# Side-chain substitutions in a minibinder against RepA

The surface covered on RepA, a replication protein from Pseudomonadota, comprises a largely nonpolar helical face, an exposed strand edge and an aromatic patch. An 87-residue minibinder lies across all three. The structures, and the direction of every change in binding, are computed predictions that no measurement has confirmed.

Target sequence: MVQPIPYGAMPRLALAWVSTYAKRHKTREIPIGDSAAEFLRLVGMDSQGNRYVTLRKQMHALAACRLQLGYKGRTFNGQPVEQFDAWLGNRDARQRSLWPGVMLLSESYFQELMEKGVPLDNRALMALKGSALALDVYAWLAYRLHQIQGRPPIVHWRSLREQFGQEYKGKDSDKDFKKKFLAALQAVMAVYPKAKVKRVTGGLLLMASPPPIRPAVHAVSKRVDSASYPR

Starting binder: DDFDDYVWVKISANPEKTIKQQYKALIAILYNAFMKGDISKKLIKKQFKNIEKEMKEIAKSKKGKKVFSKKIIKKFSKFKDKVIKSR

Predicted starting complex, target first:
């Protein structure tokens, strides 16, 4: 039995999952319905749902596109998709294109993802999934360390707190943040061993480091039983 | 194999946009899994209640209110109630 992912970590993992599809397929339209159960299984949120997934697969094998047709043509409470879209401000000229099973990434997010997206090791993400802070630190270091040129910068604790510590409040909040941040950094360095980061007076010394993932020369997708939709 | 072992993320100077997209993705995943019968009513109820709680915590600061205003949180609460009362 896997432990539940803490709140805050799951939204980060969810966006990483949909961003990966968007990047690989160069599209803002994410067929979430095709992979939603697989994502939830990977993050450990499928305890009661495994029974339903198995039954659904069996019904596909035996008979019933009827259940799929009913799902696809059935309005859930009349308006759940529209209310979800309106709630998030996810309405555009197409309004009706957000079927159950499709998510539309915002145009601005998609453009930044295509230009500045950072590959992260999926195994590292799964090891860090218990800590939203660790996920943020991992993504940050993967983005920043390989771009360092010249003198290694020192990032002051105040800057780290502004970037990562907005939720830390109270009397000893700086000490609490620093303790939590250093624990997260230790966890990240265990799964990103090439990261060259040192604690120094006043903050962190960041030294040029290779990224955790080298860009692939050729992307090869196999039709195997992997978690993403390779056929 | 190596190709399928990594994911893409984006670092943004404006976390308000990223936080909205993060929760949008999670809500969409949970909602679609529930509508397909892949997760239980108990599970989505628990998760949507937790999401609402997190939105309220985020909204306690001025920066967080820009992400999740009282109006936005109220609309999510209504959406959650409709999802939980269905199927």
């Amino acid at each position: 039995m896997v432990q539940p992912i803490p709140y805050g970590a799951m939204p980060r993992l969810a966006l990483a999952w949909v961003s990966t599809y968007a990047k690989r397929h160069k599209t803002r339209e994410i067929p979430i319905g095709d992979s939603a159960a697989e994502f939830l299984r990977l993050v450990g949120m499928d305890s009661q749902g495994n029974r339903y997934v198995t039954l659904r697969k069996q019904m596909h094998a035996l008979a019933a596109c009827r259940l799929q047709l009913g799902y696809k043509g059935r309005t859930f409470n009349g308006q759940p998709v529209e209310q979800f879209d309106a709630w998030l401000g996810n309405r555009d000229a197409r309004q009706r294109s957000l079927w159950p099973g499709v998510m539309l990434l915002s145009e601005s997010y998609f453009q930044e993802l295509m230009e500045k997206g950072v590959p992260l090791d999926n195994r590292a993400l799964m090891a860090l999934k218990g800590s939203a802070l660790a996920l943020d630190v991992y993504a940050w270091l993967a983005y920043r360390l390989h771009q360092i040129q010249g003198r290694p910068p020192i990032v002051h604790w105040r800057s780290l707190r502004e970037q990562f510590g907005q939720e830390y409040k109270g009397k000893d909040s700086d000490k609490d943040f620093k303790k939590k941040f250093l624990a997260a950094l230790q966890a990240v360095m265990a799964v990103y061993p090439k990261a060259k980061v040192k604690r120094v007076t006043g903050g962190l010394l960041l030294m040029a480091s290779p990224p955790p993932i080298r860009p692939a020369v050729h992307a090869v997708s196999k039709r195997v039983d992997s978690a993403s939709y390779p056929r | 194999d190596d190709f399928d072992d990594y994911v893409w993320v984006k670092i943004s100077a404006n976390p308000e946009k990223t936080i909205k997209q993060q929760y949008k993705a999670l809500i969409a995943i949970l909602y679609n899994a529930f509508m397909k019968g892949d997760i239980s009513k108990k599970l989505i109820k628990k998760q949507f209640k937790n999401i609402e709680k997190e939105m309220k915590e985020i909204a306690k600061s001025k920066k967080g209110k820009k992400v999740f205003s009282k109006k936005i949180i109220k609309k999510f609460s209504k959406f959650k109630d409709k999802v939980i009362k269905s199927r």

The binder's first helix rests on RepA's Pro11, Ala14 and Leu15, its strand pairs with RepA's Val118 and Leu120, and its last helix meets RepA's Phe84 and Trp87. Residues not attributed to RepA belong to the binder. Each mutant is made from, and compared with, the best design so far, called the parent sequence.

## Methionine in place of Ile27, aspartate of Asn32, alanine of Gly37, arginine of Lys75

Ile27 and Lys75 lie against RepA's aromatic patch, Asn32 hydrogen-bonds to RepA's Gly101 backbone, and Gly37 has no steady partner. The mutant is predicted to destabilize the complex severely. No reliable pose emerges, leaving the cause unknown.

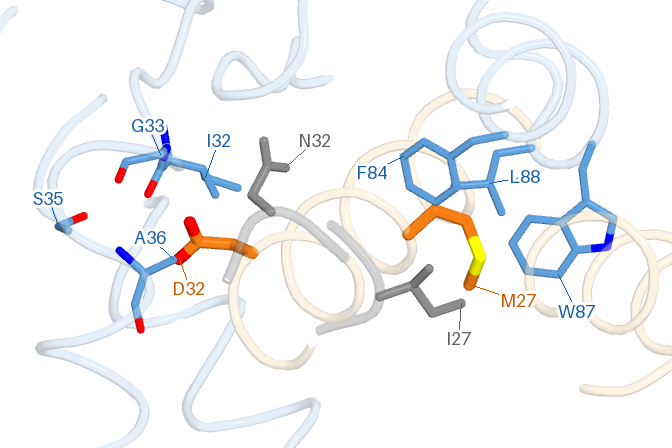
Aspartate in place of Asn32 and methionine of Ile27, overlaid on the parent pose near RepA's Ile32, Phe84 and Trp87, with old side chains gray, new ones orange and target residues blue. Only one of the repeated predictions is pictured each time, with dashes for its possible hydrogen bonds; the text goes by what most predictions agree on, which may be fewer bonds.

## Lysine in place of Ser12, aspartate of Lys36, tyrosine of Asp38, alanine of Ser61

Lys36 bonds to RepA's Gly33 backbone and Asp38 touches RepA's Ala37, while both serines only graze the target. Predicted binding is greatly reduced. The binder docks differently, with Tyr38 reaching RepA's Asp121 and Arg123, so its new contacts replace the original arrangement rather than reinforcing it.

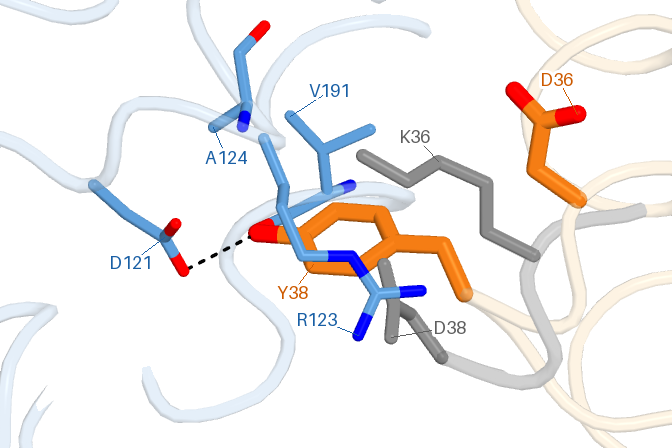
Tyrosine in place of Asp38 and aspartate of Lys36, with the parent overlaid on the new pose, near RepA's Asp121, Arg123 and Val191.

## Valine in place of Phe3, methionine of Lys17, asparagine of Phe34

Phe3 leans on RepA's Arg24, Lys17 brushes RepA's Ser108, and Phe34 makes no lasting contact. The modelled interaction gets much weaker, and the binder's placement becomes uncertain. Removing two aromatic rings may cost packing, possibly within the binder itself.

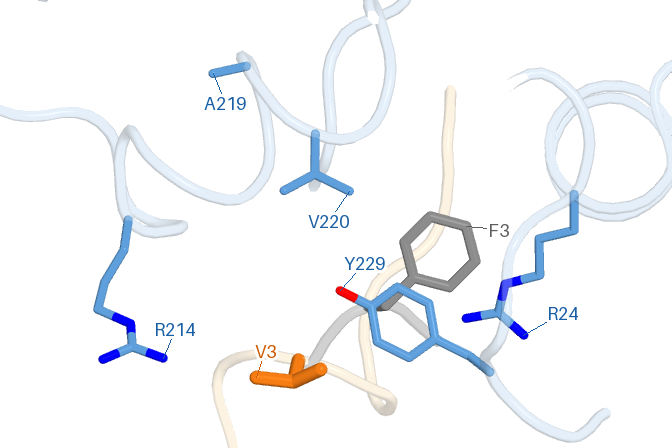
Valine in place of Phe3, near RepA's Arg24 and Arg214.

## Tyrosine in place of Asp4, isoleucine of Thr18, glycine of Ala59

Asp4 forms a salt bridge with RepA's Arg24, Thr18 skims RepA's Leu15, and Ala59 has no steady partner. These substitutions are predicted to stabilize the complex, and the mutant becomes the parent sequence. Tyr4 covers RepA's Trp17, Thr20 and Arg24, while Ile18 meets RepA's Tyr109. Added nonpolar burial plausibly outweighs the lost charge pair.

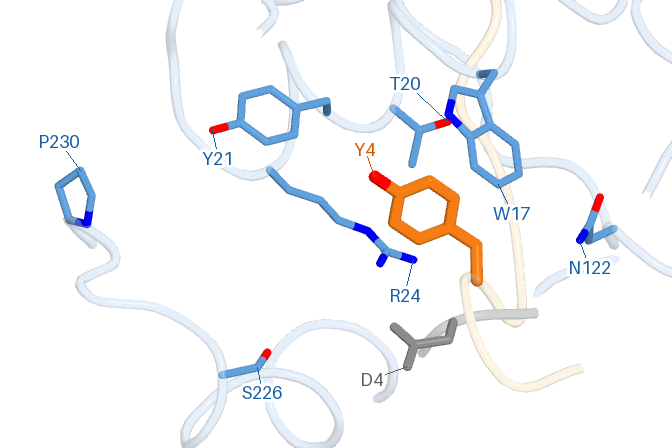
Tyrosine in place of Asp4, beside RepA's Trp17, Thr20 and Arg24.

## Tyrosine in place of Trp8, glutamate of Gln21, threonine of Ile72

Trp8 sits among RepA's Thr20, Lys23 and Pro119, Gln21 against RepA's Leu15 and Tyr109, and Ile72 on RepA's Trp87. Predicted binding is essentially unchanged, so the parent stays. Tyr8 covers less of the target's strand, while Glu21 adds a hydrogen bond to RepA's Ser106, and these effects may cancel.

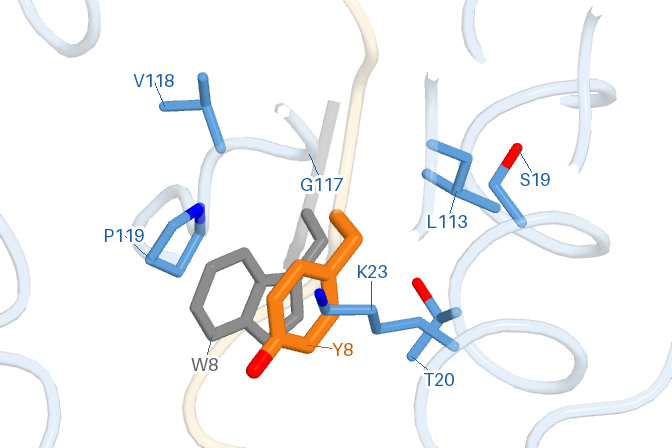
Tyrosine in place of Trp8, among RepA's Thr20, Lys23 and Pro119.

## Tyrosine in place of Trp8, glutamine of Asn32, asparagine of Lys36

Trp8 occupies the same site, while Asn32 and Lys36 bond to RepA's backbone at Pro100 and Gly33, respectively. This set is expected neither to help nor to hurt, and is not kept. Gln32 bonds to RepA's Gly101 instead and Asn36 retains its predecessor's bond, suggesting an even exchange.

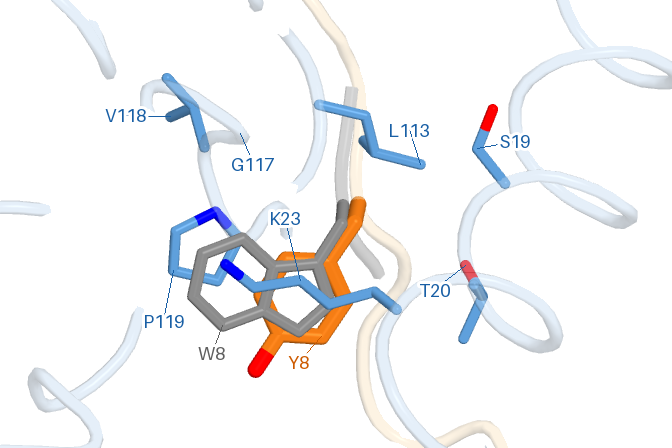
Tyrosine in place of Trp8, with RepA's Thr20, Gly117 and Val118.

## Proline in place of Ile18, phenylalanine of Tyr23, isoleucine of Asn50

The original residues contact RepA's Tyr109, Pro11 and Tyr7, respectively. The modelled interaction weakens sharply, with no dependable pose. Proline lacks a backbone hydrogen-bond donor and may distort the first helix, although it is not tested alone.

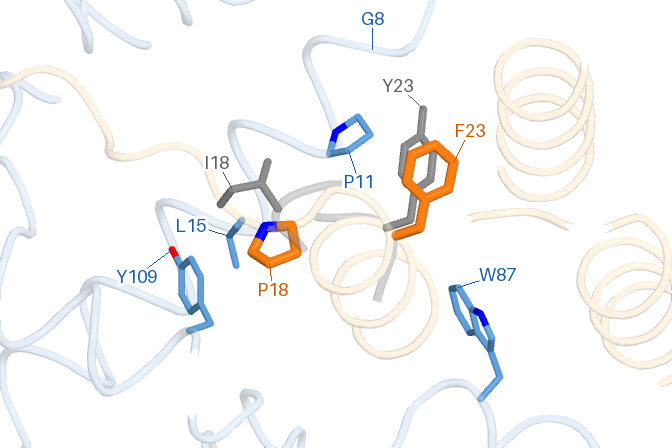
Phenylalanine in place of Tyr23 and proline of Ile18, overlaid on the parent pose near RepA's Pro11 and Tyr109.

## Glutamine in place of Ile27, methionine of Leu30, aspartate of Asn50, glutamine of Lys82

These positions touch RepA's Phe84, Leu40, Tyr7 and Pro80, in that order. The combination is expected to hurt. The pose shifts, Gln27 moves to RepA's Trp87, and Asp50 loses contact. A polar amide may suit the aromatic patch less well than isoleucine.

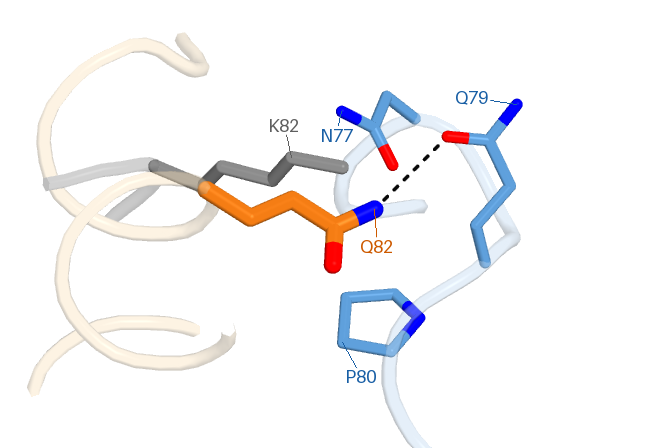
Glutamine in place of Lys82, near RepA's Asn77 and Pro80.

## Tyrosine in place of Trp8, leucine of Lys10, glutamate of Gln21

Trp8 and Gln21 sit as before, and Lys10 pairs with RepA's Glu112 while lying along its Tyr109, Leu113 and Lys116. Predicted binding is improved, and all three substitutions are carried forward. Leu10 keeps the packing without the salt bridge, perhaps because this site mainly needs hydrocarbon. Tyr8 and Glu21 appeared earlier in a neutral mutant, which points to Leu10, but that mutant also carried Thr72.

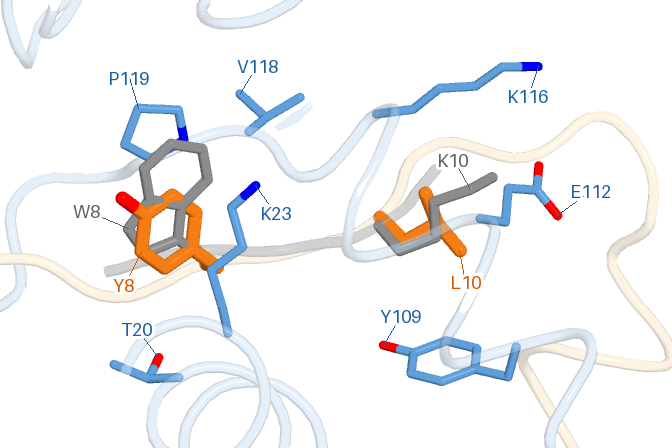
Tyrosine in place of Trp8 and leucine of Lys10, against RepA's Thr20, Tyr109, Glu112 and Pro119.

## Lysine in place of Glu21, methionine of Tyr23, leucine of Phe76

Glu21 hydrogen-bonds to RepA's Ser106, Tyr23 rests on RepA's Pro11, and Phe76 meets RepA's Phe84. A large destabilization is predicted, and no convincing pose remains. The charge reversal or either lost ring could be responsible.

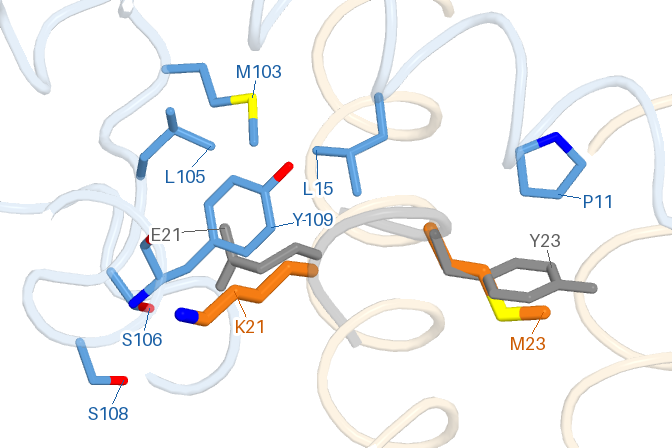
Lysine in place of Glu21 and methionine of Tyr23, overlaid on the parent pose near RepA's Pro11 and Ser106.

## Arginine in place of Gln22, serine of Lys36, aspartate of Asn50

Gln22 lies against RepA's Pro11, Arg12 and Leu15, Lys36 bonds to RepA's Gly33, and Asn50 now lacks a steady partner. The modelled interaction holds about level, and the parent is retained. Arg22 gains a salt bridge to RepA's Asp136, possibly offset by repulsion from RepA's Arg12 and the bond lost with Ser36.

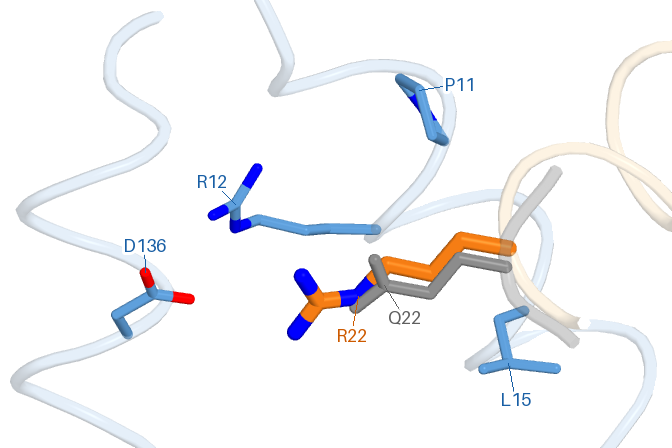
Arginine in place of Gln22, near RepA's Arg12 and Asp136.

## Threonine in place of Tyr8, tyrosine of Ala25, leucine of Val83

Tyr8 spans RepA's Thr20 and Pro119, Ala25 nestles among RepA's Ala14, Leu15, Val18 and Met103, and Val83 has no stable contact. Predicted binding falls steeply. Thr8 no longer reaches RepA's Pro119, and Tyr25 leaves RepA's Ala14 for its Leu105. One site is probably underfilled and the other crowded.

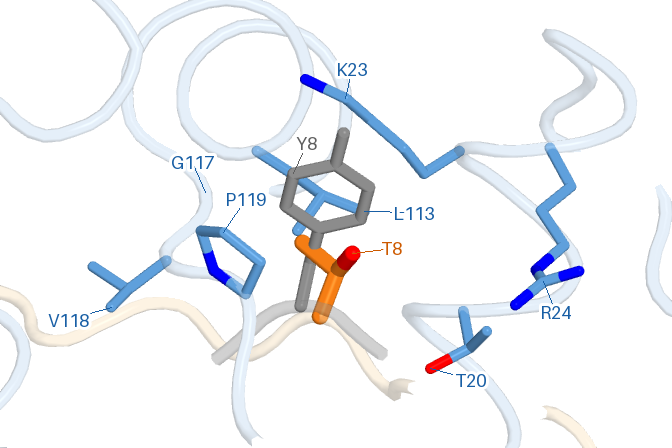
Threonine in place of Tyr8, near RepA's Thr20, Lys23 and Pro119.

## Serine in place of Tyr6, lysine of Glu21, isoleucine of Asp38, asparagine of Lys82

Tyr6 covers RepA's Pro119 and Ile213, and the others touch RepA's Ser106, Ala37 and Pro80, respectively. The changes are expected to hurt badly, leaving the pose unresolved. Serine cannot match the ring's reach, and the recurrence of Lys21 makes it another suspect.

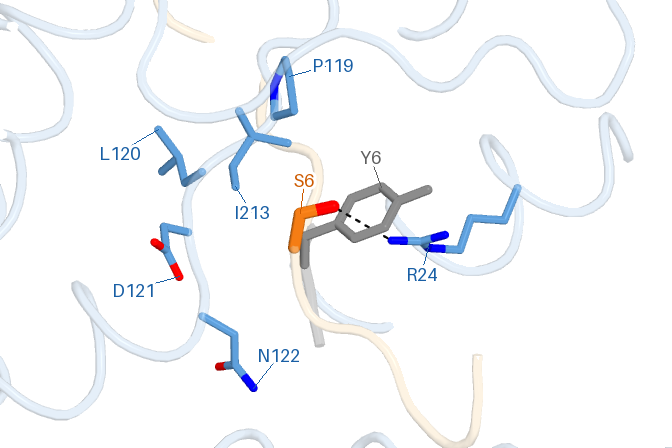
Serine in place of Tyr6, near RepA's Pro119 and Ile213.

## Phenylalanine in place of Asp2, leucine of Lys17, glutamine of Asn32, alanine of Lys82

Asp2 has no steady partner, Lys17 pairs with RepA's Glu112, Asn32 touches RepA's Ile32 and Gly101, and Lys82 meets RepA's Pro80. The modelled interaction gets stronger, making this the new parent sequence. Phe2 reaches RepA's Trp17 and Leu42, Leu17 lies on RepA's Ser108 and Tyr109, and Gln32 bonds to RepA's Gly101 backbone. Nonpolar burial is again a likely contributor, although no substitution is isolated.

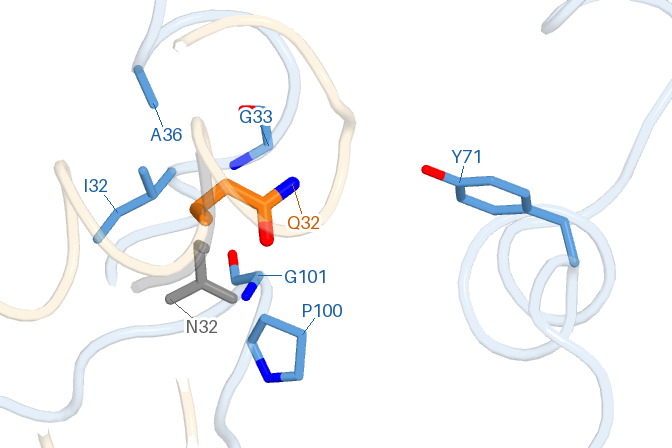
Glutamine in place of Asn32, among RepA's Ile32, Ala36 and Gly101.

## Alanine in place of Val7, tryptophan of Gln22, leucine of Phe76

Val7 pairs with RepA's Leu120 backbone and touches its Asn122, Gln22 adjoins RepA's Arg12, and Phe76 meets RepA's Phe84. Predicted binding is reduced. Trp22 and Leu76 keep their predecessors' partners, whereas Ala7 retains only the backbone pairing. Alanine's lower strand propensity may also matter.

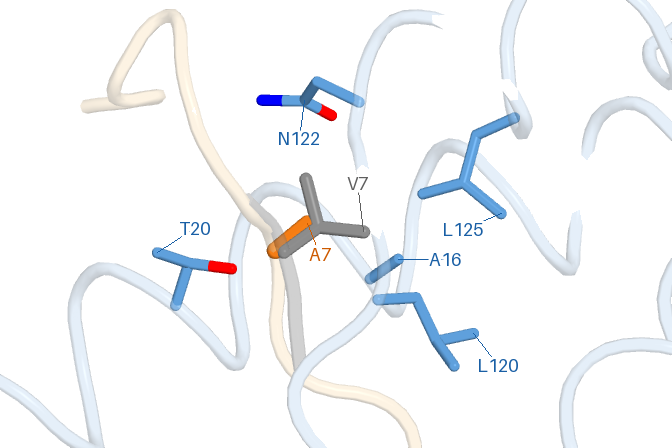
Alanine in place of Val7, beside RepA's Leu120 and Asn122.

## Tryptophan in place of Lys24, valine of Ala25, tyrosine of Ala28

All three residues touch RepA's Met103, and Lys24 also bonds to RepA's backbone at Leu88 and Leu104. The mutant is predicted to destabilize the complex. Both new rings find additional partners, but the pose shifts and Lys20 loses RepA's Trp87, suggesting too much bulk for this helix face.

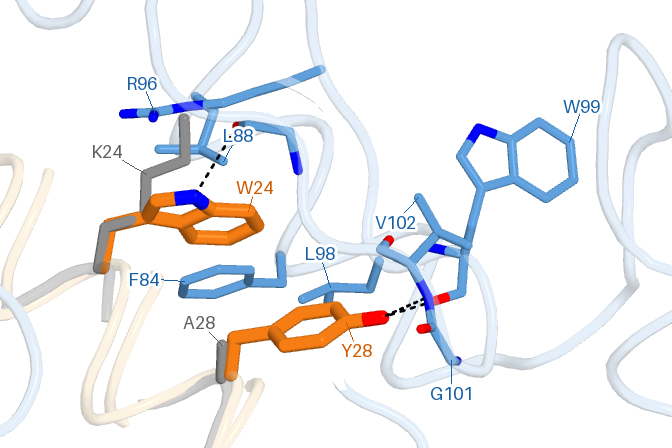
Tryptophan in place of Lys24 and tyrosine of Ala28, near RepA's Phe84, Leu98 and Val102.

## Arginine in place of Glu21, phenylalanine of Tyr23, asparagine of Ser86

Glu21 bonds to RepA's Ser106 backbone, Tyr23 covers RepA's Pro11, and Ser86 lacks a regular contact. The modelled interaction gets weaker. Arg21 still bonds to RepA's Ser106, but Leu17 loses RepA's Ser108 and Tyr109. Like lysine, a long cationic side chain may fit poorly here.

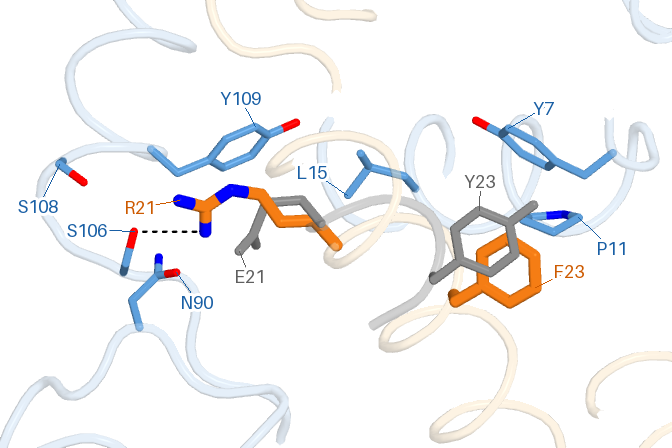
Arginine in place of Glu21 and phenylalanine of Tyr23, near RepA's Pro11, Ser106 and Tyr109.

## Leucine in place of Tyr23, glutamate of Lys24, arginine of Lys78

Tyr23 and Lys78 rest on RepA's Pro11 and Pro80, while Lys24 bonds to the target's backbone. These substitutions are expected to hurt greatly. The pose moves and Glu24 loses those bonds, probably because a carboxylate cannot donate hydrogen bonds to carbonyl oxygens.

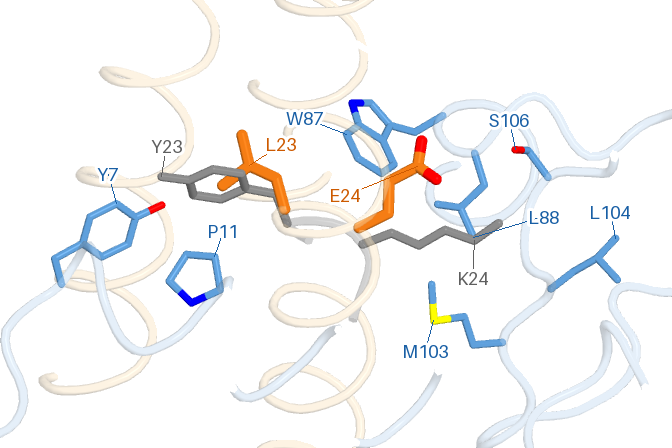
Glutamate in place of Lys24 and leucine of Tyr23, near RepA's Pro11, Leu88 and Leu104.

## What RepA asks of a binder

The best design is the mutant that introduces Phe2, Leu17, Gln32 and Ala82, and it inherits Tyr4, Tyr8, Leu10, Ile18, Glu21 and Gly59. Its modelled pose is confident, and its predicted binding is much improved over the start.

Final binder: DFFYDYVYVLISANPELIIKEQYKALIAILYQAFMKGDISKKLIKKQFKNIEKEMKEIGKSKKGKKVFSKKIIKKFSKFKDAVIKSR

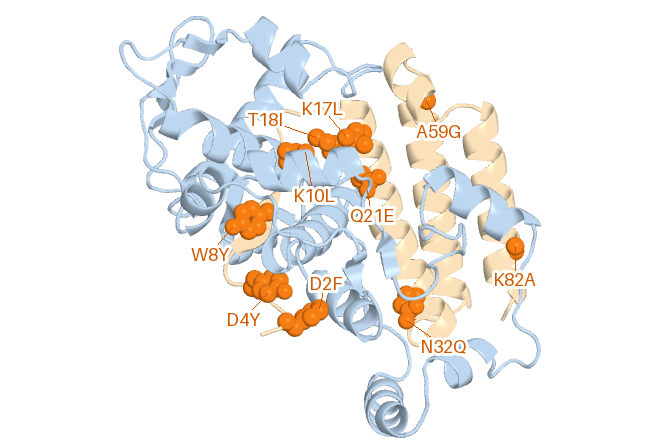
The final complex, with RepA pale blue, the binder pale orange and side chains that differ from the start as orange spheres.

Because substitutions come in groups, preferences at single positions are inferences. The predictions favor aromatic residues at binder positions 2 and 4, near RepA's Trp17, and a paired strand carrying Tyr6, Val7, Val9 and a ring at position 8. Near RepA's Tyr109, they favor leucines at positions 10 and 17, even at the cost of salt bridges.

Along the first helix, they favor glutamate or glutamine at 21, tyrosine at 23, lysine at 24, small residues at 25 and 28, and a neutral amide at 32. Leu26, Ile27 and Ile29 supply nonpolar packing, and Ile72 and Phe76 cover RepA's aromatic patch. The predictions argue against shortened strand side chains, proline at 18, positive charge at 21, negative charge at 24, and added bulk facing RepA's Met103.